Target, a nitroreductase family deazaflavin-dependent oxidoreductase: MGQSQRDMRAALQRRSEIEITVKGRNSGRSYSYPVWFVLEGEALYLLPVRGTETGWYKNLRQAPTLQVRAGQQALTANVRLIEDQSRVAAIAERFREKYGASQIQTYYPLINVAVEVPLTGRPG

Starting design, a minibinder of 79 residues: SKEELARQYREAMAELARTLEAQKQGVYAELEAYFAQMKGALKAAAGLEQSKLETDELFDFKFDIQSHKIMQRFIALAQ

Co-folded model of the target and the binder:
Amino acid sequence: MGQSQRDMRAALQRRSEIEITVKGRNSGRSYSYPVWFVLEGEALYLLPVRGTETGWYKNLRQAPTLQVRAGQQALTANVRLIEDQSRVAAIAERFREKYGASQIQTYYPLINVAVEVPLTGRPG
Amino acid sequence: SKEELARQYREAMAELARTLEAQKQGVYAELEAYFAQMKGALKAAAGLEQSKLETDELFDFKFDIQSHKIMQRFIALAQ
């Protein structure tokens, strides 16, 4: 694990919310969103709050690259879109452990996909 | 009795939860209708297919941002 990955991991461990930036699927513009996340192993995981209907998820389907910003740390990565329901359920359970089951029930009306963001992405 | 007070408390909390959920769904429905109306008008005025697609994309962004704010409000109300 390199220095930038250790710095990003430390920044993620101190935070409940991060900023992601994705390219718009039709315009190529950058759009930034506050999101919740869980950190597990060498990746962080995102749950689109309206599942496949979430705007930034639709943008990632076209261009599966995003930037994560956590405080002073930033990382650009190619992401994996997770549509296997047993994996989505496992990720949702990690969200319930981190944020609380009632909070997840309130925040996420549809959970049918997740996004894996490797921490081995490029700094910046 | 303590048992009756506990029952009354659980019933009140369940009713509050139902009320908050109904309010949340109502606010989302109004947000969806408002954005659909504005998006439809802009797409009709745009004329070009690419402009309509970019309008969809922009309104998805606006909806994601606004829905995040709404959800945070309902989280705060539930606490």

The site comprised the target's Arg25 to Ser27 loop, a strand bearing Tyr31, Tyr33 and Pro34, and helical segments around Gly55 and Tyr107, with Glu17 and Arg50 contributing charges from other loops. The binder lay across it mainly through its second helix. All structures and binding outcomes described here were computed, not measured.

The first candidate changed the binder's serine 51 to alanine and phenylalanine 63 to arginine. Ser51 had no stable contact, while Phe63 rested against target Arg50. The pair seemed inconsequential for predicted binding, and the starting design remained the current lead. Arg63 still lay against target Arg50, bringing like charges together, a cost perhaps offset by a new hydrogen bond from binder Ser67 to that arginine.

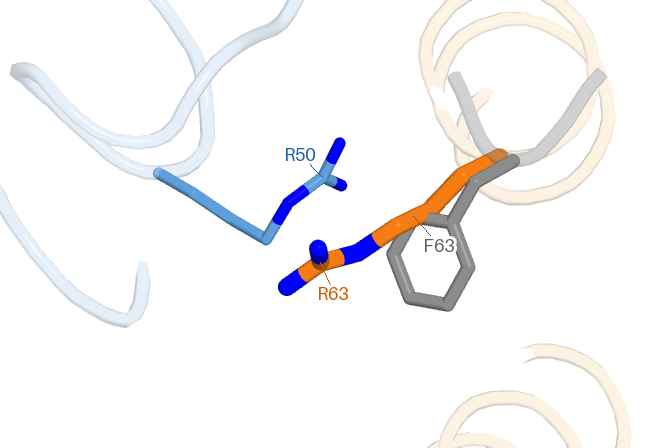
Phenylalanine 63 to arginine, with the old side chain in gray, the new one in orange and target Arg50 in blue. The close-ups each come from a single predicted structure, whose polar contacts are dashed; the discussion ignores those that don't recur across predictions.

The next candidate changed glutamate 54 to tyrosine and aspartate 64 to histidine. Glu54 touched target Asn26 and Ser27; Asp64 touched target Tyr33 and hydrogen-bonded to the backbone of target Gly55 and Trp56. Relative to the current lead, it was predicted to bind far worse. No reliable pose emerged. A small carboxylate suits backbone amides, and histidine may have been a poor substitute, though either mutation could have been responsible.

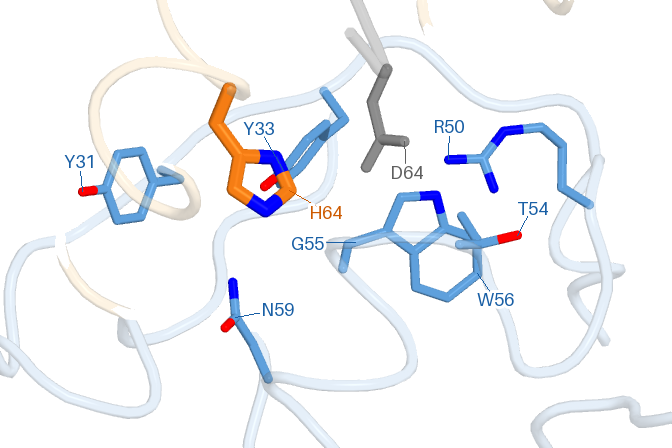
Aspartate 64 to histidine, overlaid on the earlier pose near target Tyr33, Gly55 and Trp56.

Glutamate 54 to lysine was then paired with glutamate 57 to methionine. Both glutamates met the target's Asn26 loop, where Glu57 hydrogen-bonded to the backbone of Arg25, Asn26 and Ser27 and to the side chains of Ser27 and nearby Tyr31. The variant's predicted affinity sank far below that of the current lead. It could not be placed with confidence, plausibly because methionine cannot reproduce that polar network.

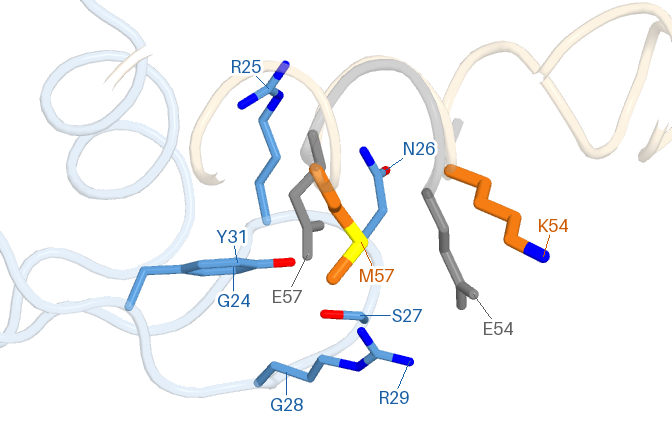
Glutamate 57 to methionine and glutamate 54 to lysine, overlaid on the earlier pose beside target Gly24 through Arg29.

Methionine 13 to glutamine came with phenylalanine 61 to tyrosine. Met13, in the first helix, made no consistent contact, whereas Phe61 lay against target Tyr31 and Tyr33. The modelled interaction benefited, and this candidate became the current lead. Tyr61 kept the same aromatic partners, and Gln13 stayed off the target. Tyrosine adds a polar edge while preserving the ring, but the contacts did not explain the gain.

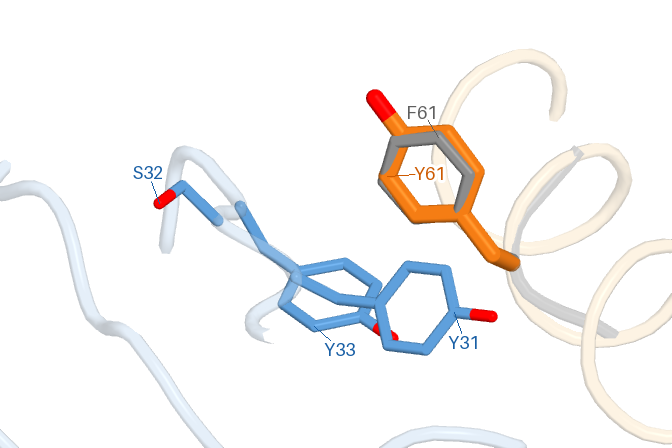
Phenylalanine 61 to tyrosine, beside target Tyr31, Ser32 and Tyr33.

Farther along the second helix, a candidate changed methionine 71 to arginine and phenylalanine 74 to leucine. Met71 sat against target Trp36 and Tyr107, and Phe74 grazed target Thr106. In the current lead, these mutations appeared unfavorable to predicted binding and were dropped. Arg71 hydrogen-bonded to the backbone of target Tyr107 and reached target Pro109, but no longer met Trp36. That aromatic patch may prefer an uncharged, hydrophobic partner.

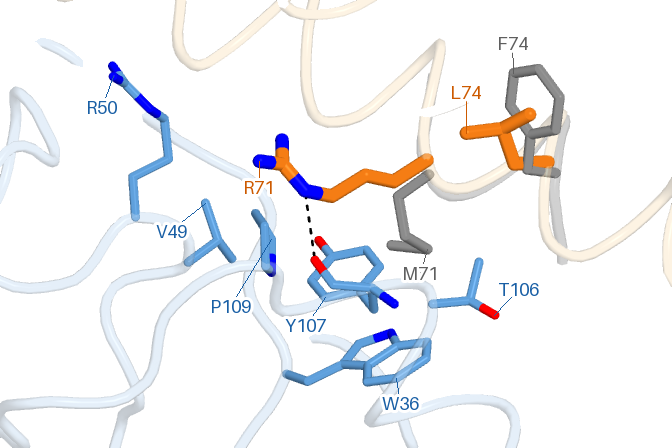
Methionine 71 to arginine and phenylalanine 74 to leucine, near target Trp36, Thr106, Tyr107 and Pro109.

Another candidate combined glutamate 57 to glutamine with tyrosine 61 to tryptophan. Glu57 held the target's Asn26 loop, and Tyr61 covered its Tyr31 and Tyr33. This variant was expected to bind much more weakly than the current lead. Its placement was uncertain. Glutamine loses the charge and exchanges a hydrogen-bond acceptor for a donor, while tryptophan needs more room; either could have mattered.

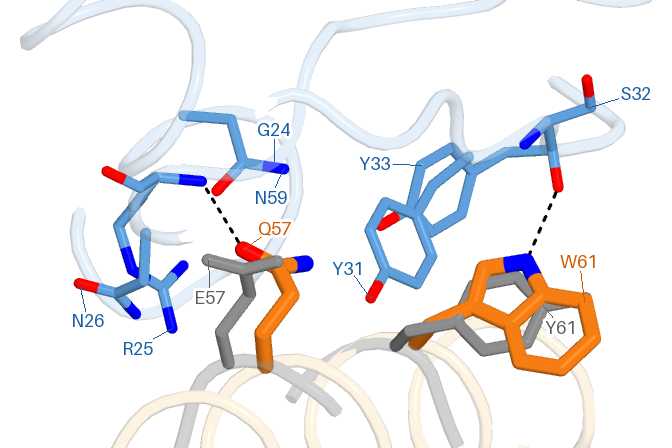
Glutamate 57 to glutamine and tyrosine 61 to tryptophan, near target Asn26, Tyr31 and Tyr33.

Tyrosine 61 to isoleucine was tested with aspartate 64 to valine. Both original residues touched target Tyr33, and Asp64 also bonded to the target backbone at Gly55 and Trp56. Computed affinity fell far below the current lead's, with no dependable pose. These branched side chains offer neither an aromatic face nor hydrogen bonds, and they are not ideal helix formers, all possible reasons for the loss.

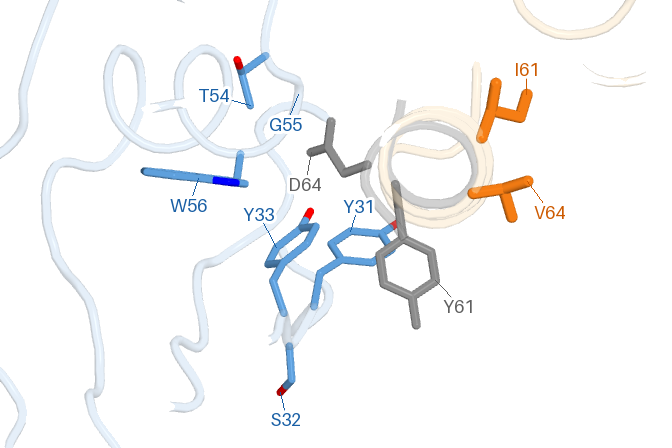
Aspartate 64 to valine and tyrosine 61 to isoleucine, overlaid on the earlier pose near target Tyr31, Tyr33, Gly55 and Trp56.

Next came phenylalanine 63 to tryptophan and glutamine 72 to lysine. Phe63 leaned on target Arg50, and Gln72 hydrogen-bonded to target Glu17. The predicted interaction benefited, and both mutations passed into the current lead. Lys72 formed a salt bridge with target Glu17, while Trp63 stayed against target Arg50. The charge pair, the broader ring beside a cation, or both may have helped.

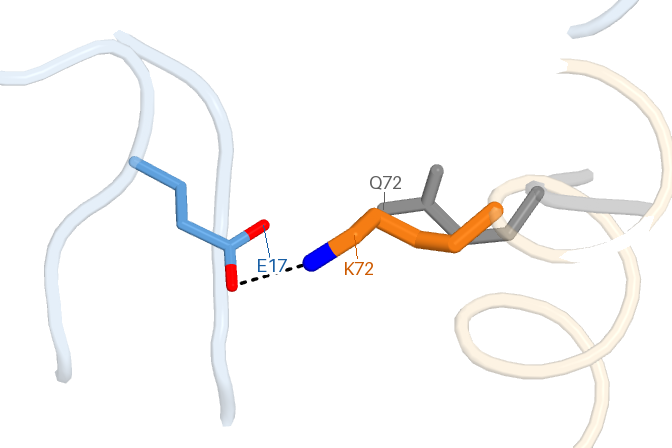
Glutamine 72 to lysine, beside target Glu17.

Alanine 14 to glutamate was combined with histidine 68 to tryptophan. Ala14 had no lasting contact; His68 hydrogen-bonded to target Glu17 and touched target Pro34. The combination seemed strongly unfavorable to predicted binding and was not kept. Trp68 spread over target Glu17, Pro34, Val35 and Trp36 without the hydrogen bond, and binder Met71 lost contact with target Trp36. Those losses might have mattered, or Glu14 might have disturbed the binder itself.

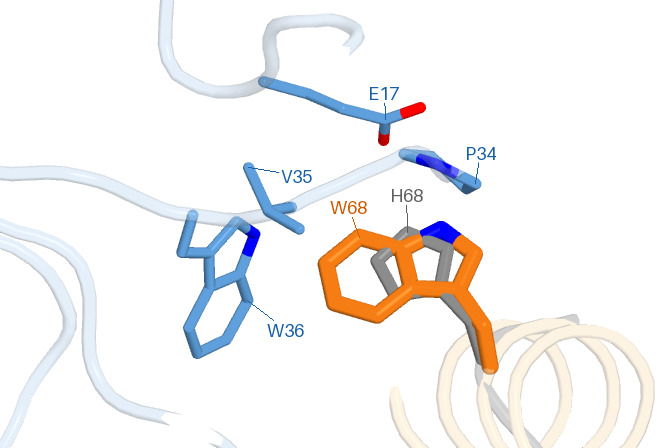
Histidine 68 to tryptophan, beside target Glu17, Pro34, Val35 and Trp36.

Histidine 68 to tryptophan was also tried with tryptophan 63 to arginine. His68 met target Glu17 and Pro34, and Trp63 lay on target Arg50. Relative to the current lead, this candidate was predicted to bind worse. Trp68 covered the same patch as before, while Arg63 placed a positive charge near target Arg50 without packing against it. The lost packing was a plausible cause, since the like charge had been tolerated in the first candidate.

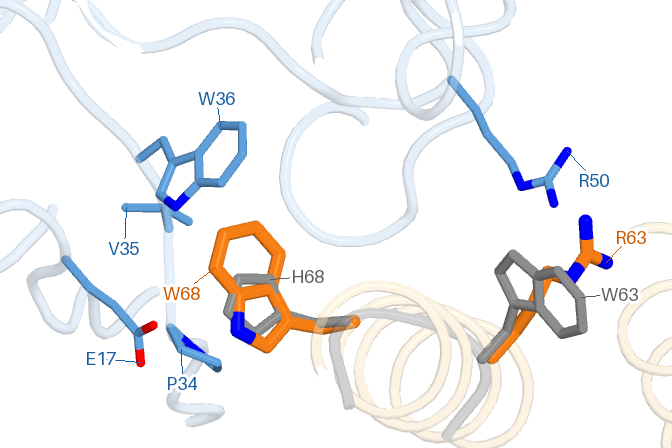
Histidine 68 to tryptophan and tryptophan 63 to arginine, near target Glu17, Pro34, Trp36 and Arg50.

Leucine 42 to aspartate then accompanied histidine 68 to tryptophan. Leu42 had no regular target partner, and His68 again began against target Glu17 and Pro34. Predicted affinity rose far above that of the current lead, which this candidate replaced. Trp68 now hydrogen-bonded to target Glu17 and reached target Val49 as well as Pro34, Val35 and Trp36. Binder Asp64 gained a salt bridge to target Arg50, and binder Tyr9 and Phe74 met target Tyr107. Asp42 stayed off the target, but may have adjusted the binder so that the indole seated better. The value of Trp68 apparently depended on its companion mutation.

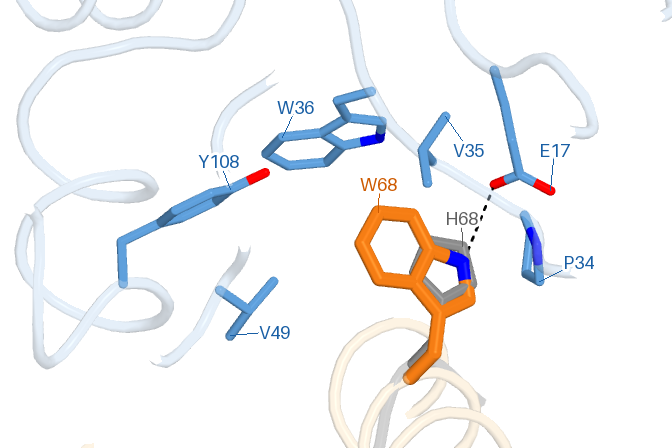
Histidine 68 to tryptophan, among target Glu17, Pro34, Val35, Trp36, Val49 and Tyr108.

The following candidate changed alanine 6 to valine and aspartate 64 to lysine. Ala6 brushed target Thr106, while Asp64 engaged target Tyr33, Arg50 and the backbone of Gly55 and Trp56. The modelled interaction suffered greatly. The binder shifted, with Val6 against target Thr106 and Lys64 bonded to the backbone of target Pro34, and binder Asp60 lost its salt bridges to target Arg25 and Lys58. Reversing the charge at position 64 probably dislodged this stretch of helix.

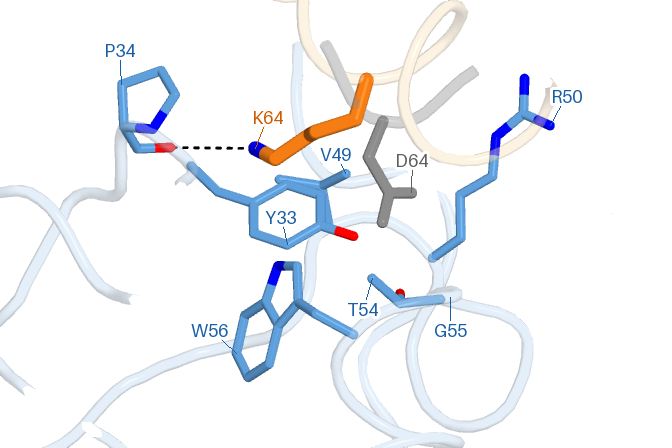
Aspartate 64 to lysine, near target Tyr33, Pro34, Arg50, Gly55 and Trp56.

Leucine 58 to glutamine was paired with isoleucine 65 to threonine. Leu58 only skimmed target Arg29 and Tyr31, and Ile65 rested on target Tyr33. These mutations seemed to matter little for predicted binding, so the current lead stood. Both new residues kept the old contacts, suggesting that these positions could accept some polarity.

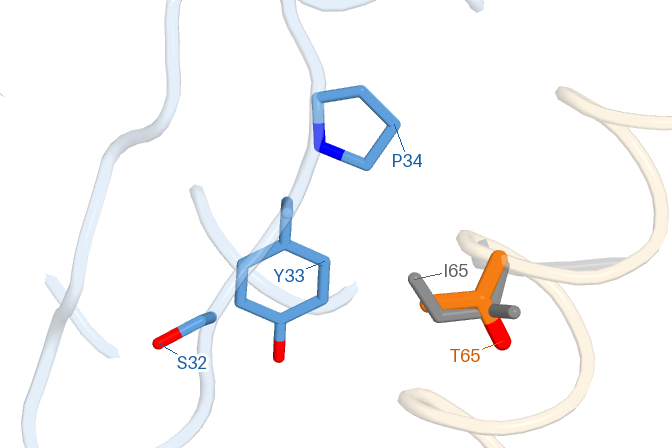
Isoleucine 65 to threonine, beside target Ser32, Tyr33 and Pro34.

Glutamate 57 to leucine came with aspartate 64 to tryptophan. Both carboxylates bonded to the target backbone, around Asn26 and Gly55 respectively. Compared with the current lead, the candidate was expected to bind far worse. No convincing arrangement was found, probably because neither replacement could accept hydrogen bonds from those backbone amides.

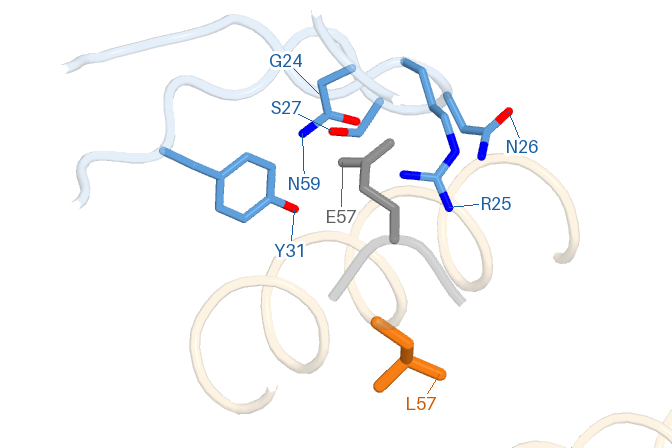
Glutamate 57 to leucine, overlaid on the earlier pose near target Arg25, Asn26, Ser27 and Tyr31.

Another candidate changed lysine 2 to aspartate and glutamate 57 to aspartate. Lys2 scarcely reached target Ser102, while Glu57 bonded to the target's Asn26 loop and Tyr31. Computed affinity stayed about level with the current lead, which was retained. Asp2 had no persistent contact. Asp57 lost target Tyr31 but preserved the bonds to the loop and added one to the side chain of target Asn26. A shorter carboxylate could apparently do the same job.

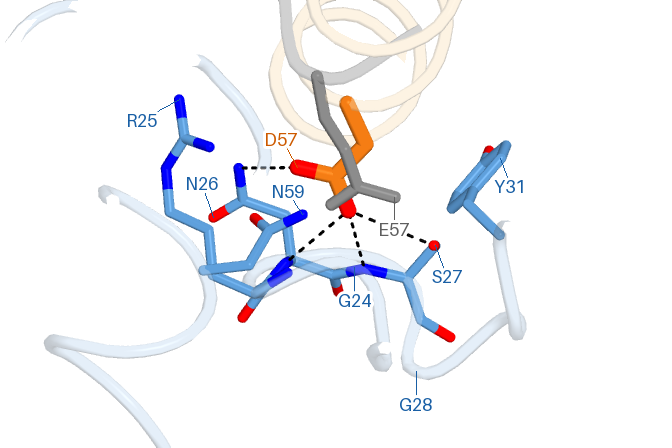
Glutamate 57 to aspartate, near target Arg25, Asn26, Ser27 and Tyr31.

Glutamate 57 to isoleucine was joined by tryptophan 68 to glutamate. Glu57 gripped the target's Asn26 loop, and Trp68 occupied the patch around target Glu17, Pro34 and Trp36. The predicted interaction suffered severely. Ile57 touched the loop without hydrogen bonding, while Glu68 kept only the packing against target Pro34 and brought a negative charge near target Glu17. Both changes were likely costly.

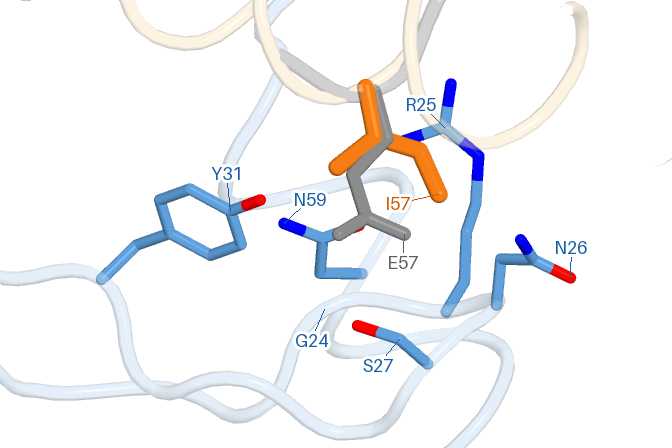
Glutamate 57 to isoleucine, near target Arg25, Asn26, Ser27 and Tyr31.

Glutamate 57 to proline was tested with leucine 58 to isoleucine. Glu57 supplied hydrogen bonds to the target loop, and Leu58 lightly touched target Arg29 and Tyr31. Placed in the current lead, the pair appeared highly unfavorable to predicted binding. The pose could not be trusted. Proline removed the carboxylate and may also have distorted the helix.

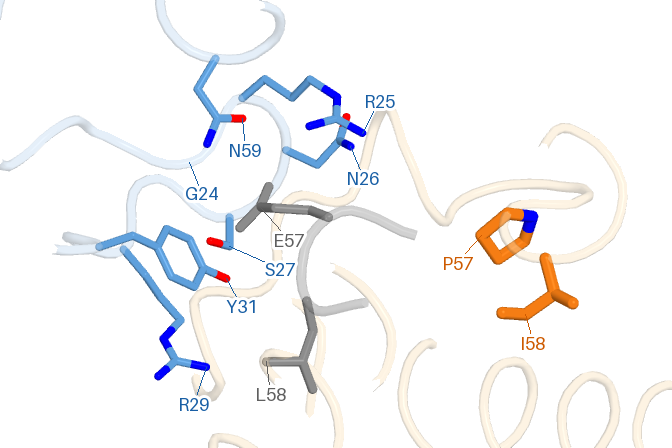
Glutamate 57 to proline and leucine 58 to isoleucine, overlaid on the earlier pose near target Asn26, Arg29 and Tyr31.

Glutamate 57 to glutamine was combined with aspartate 64 to leucine. Glu57 bonded to the target's Asn26 loop, and Asp64 to its Arg50, Gly55 and Trp56. Relative to the current lead, this candidate was predicted to bind far worse. It had no well-defined pose, consistent with a need for negative charge at one or both positions.

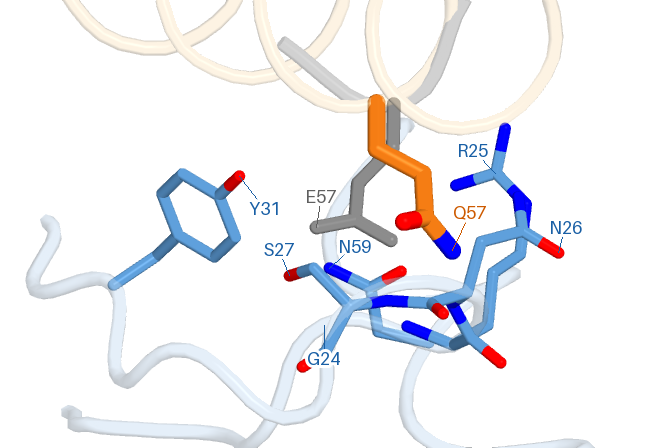
Glutamate 57 to glutamine, overlaid on the earlier pose near target Arg25, Asn26, Ser27 and Tyr31.

The best design overall carried the new residues Gln13, Asp42, Tyr61, Trp63, Trp68 and Lys72. Its interface was confidently modelled, and it was predicted to bind far better than the starting design.

Final design: SKEELARQYREAQAELARTLEAQKQGVYAELEAYFAQMKGADKAAAGLEQSKLETDELFDYKWDIQSWKIMKRFIALAQ

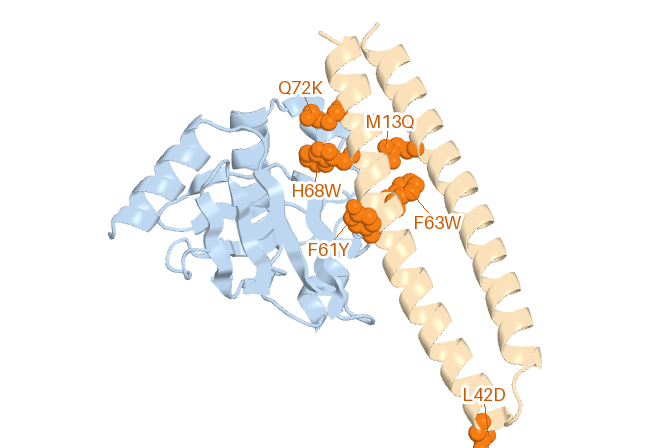
The whole final complex, with the target in pale blue, the binder in pale orange and side chains that differ from the start as orange spheres.

For this target, the predictions favored a helix presenting carboxylates to backbone amides: glutamate or aspartate at binder position 57 for the target's Arg25 to Ser27 loop, and aspartate at 64 for its Gly55 and Trp56. Every candidate lacking either acid fared far worse, although each carried two mutations. Between them, binder Asp60 paired with target Arg25 and Lys58.

Around these anchors, the favored binder residues were tyrosine at 61 against target Tyr31 and Tyr33, an aromatic ring at 63 against target Arg50, and lysine at 72 opposite target Glu17. Hydrophobic residues at 71, 74 and 75 covered the region of target Tyr107. Tryptophan at 68 filled the patch around target Pro34, but improved the prediction only alongside Asp42. Binder positions 58 and 65 tolerated polar residues. The predictions argued against removing the anchoring acids or placing proline in the contact helix and, more tentatively, against arginine at 71 or an acid facing target Glu17.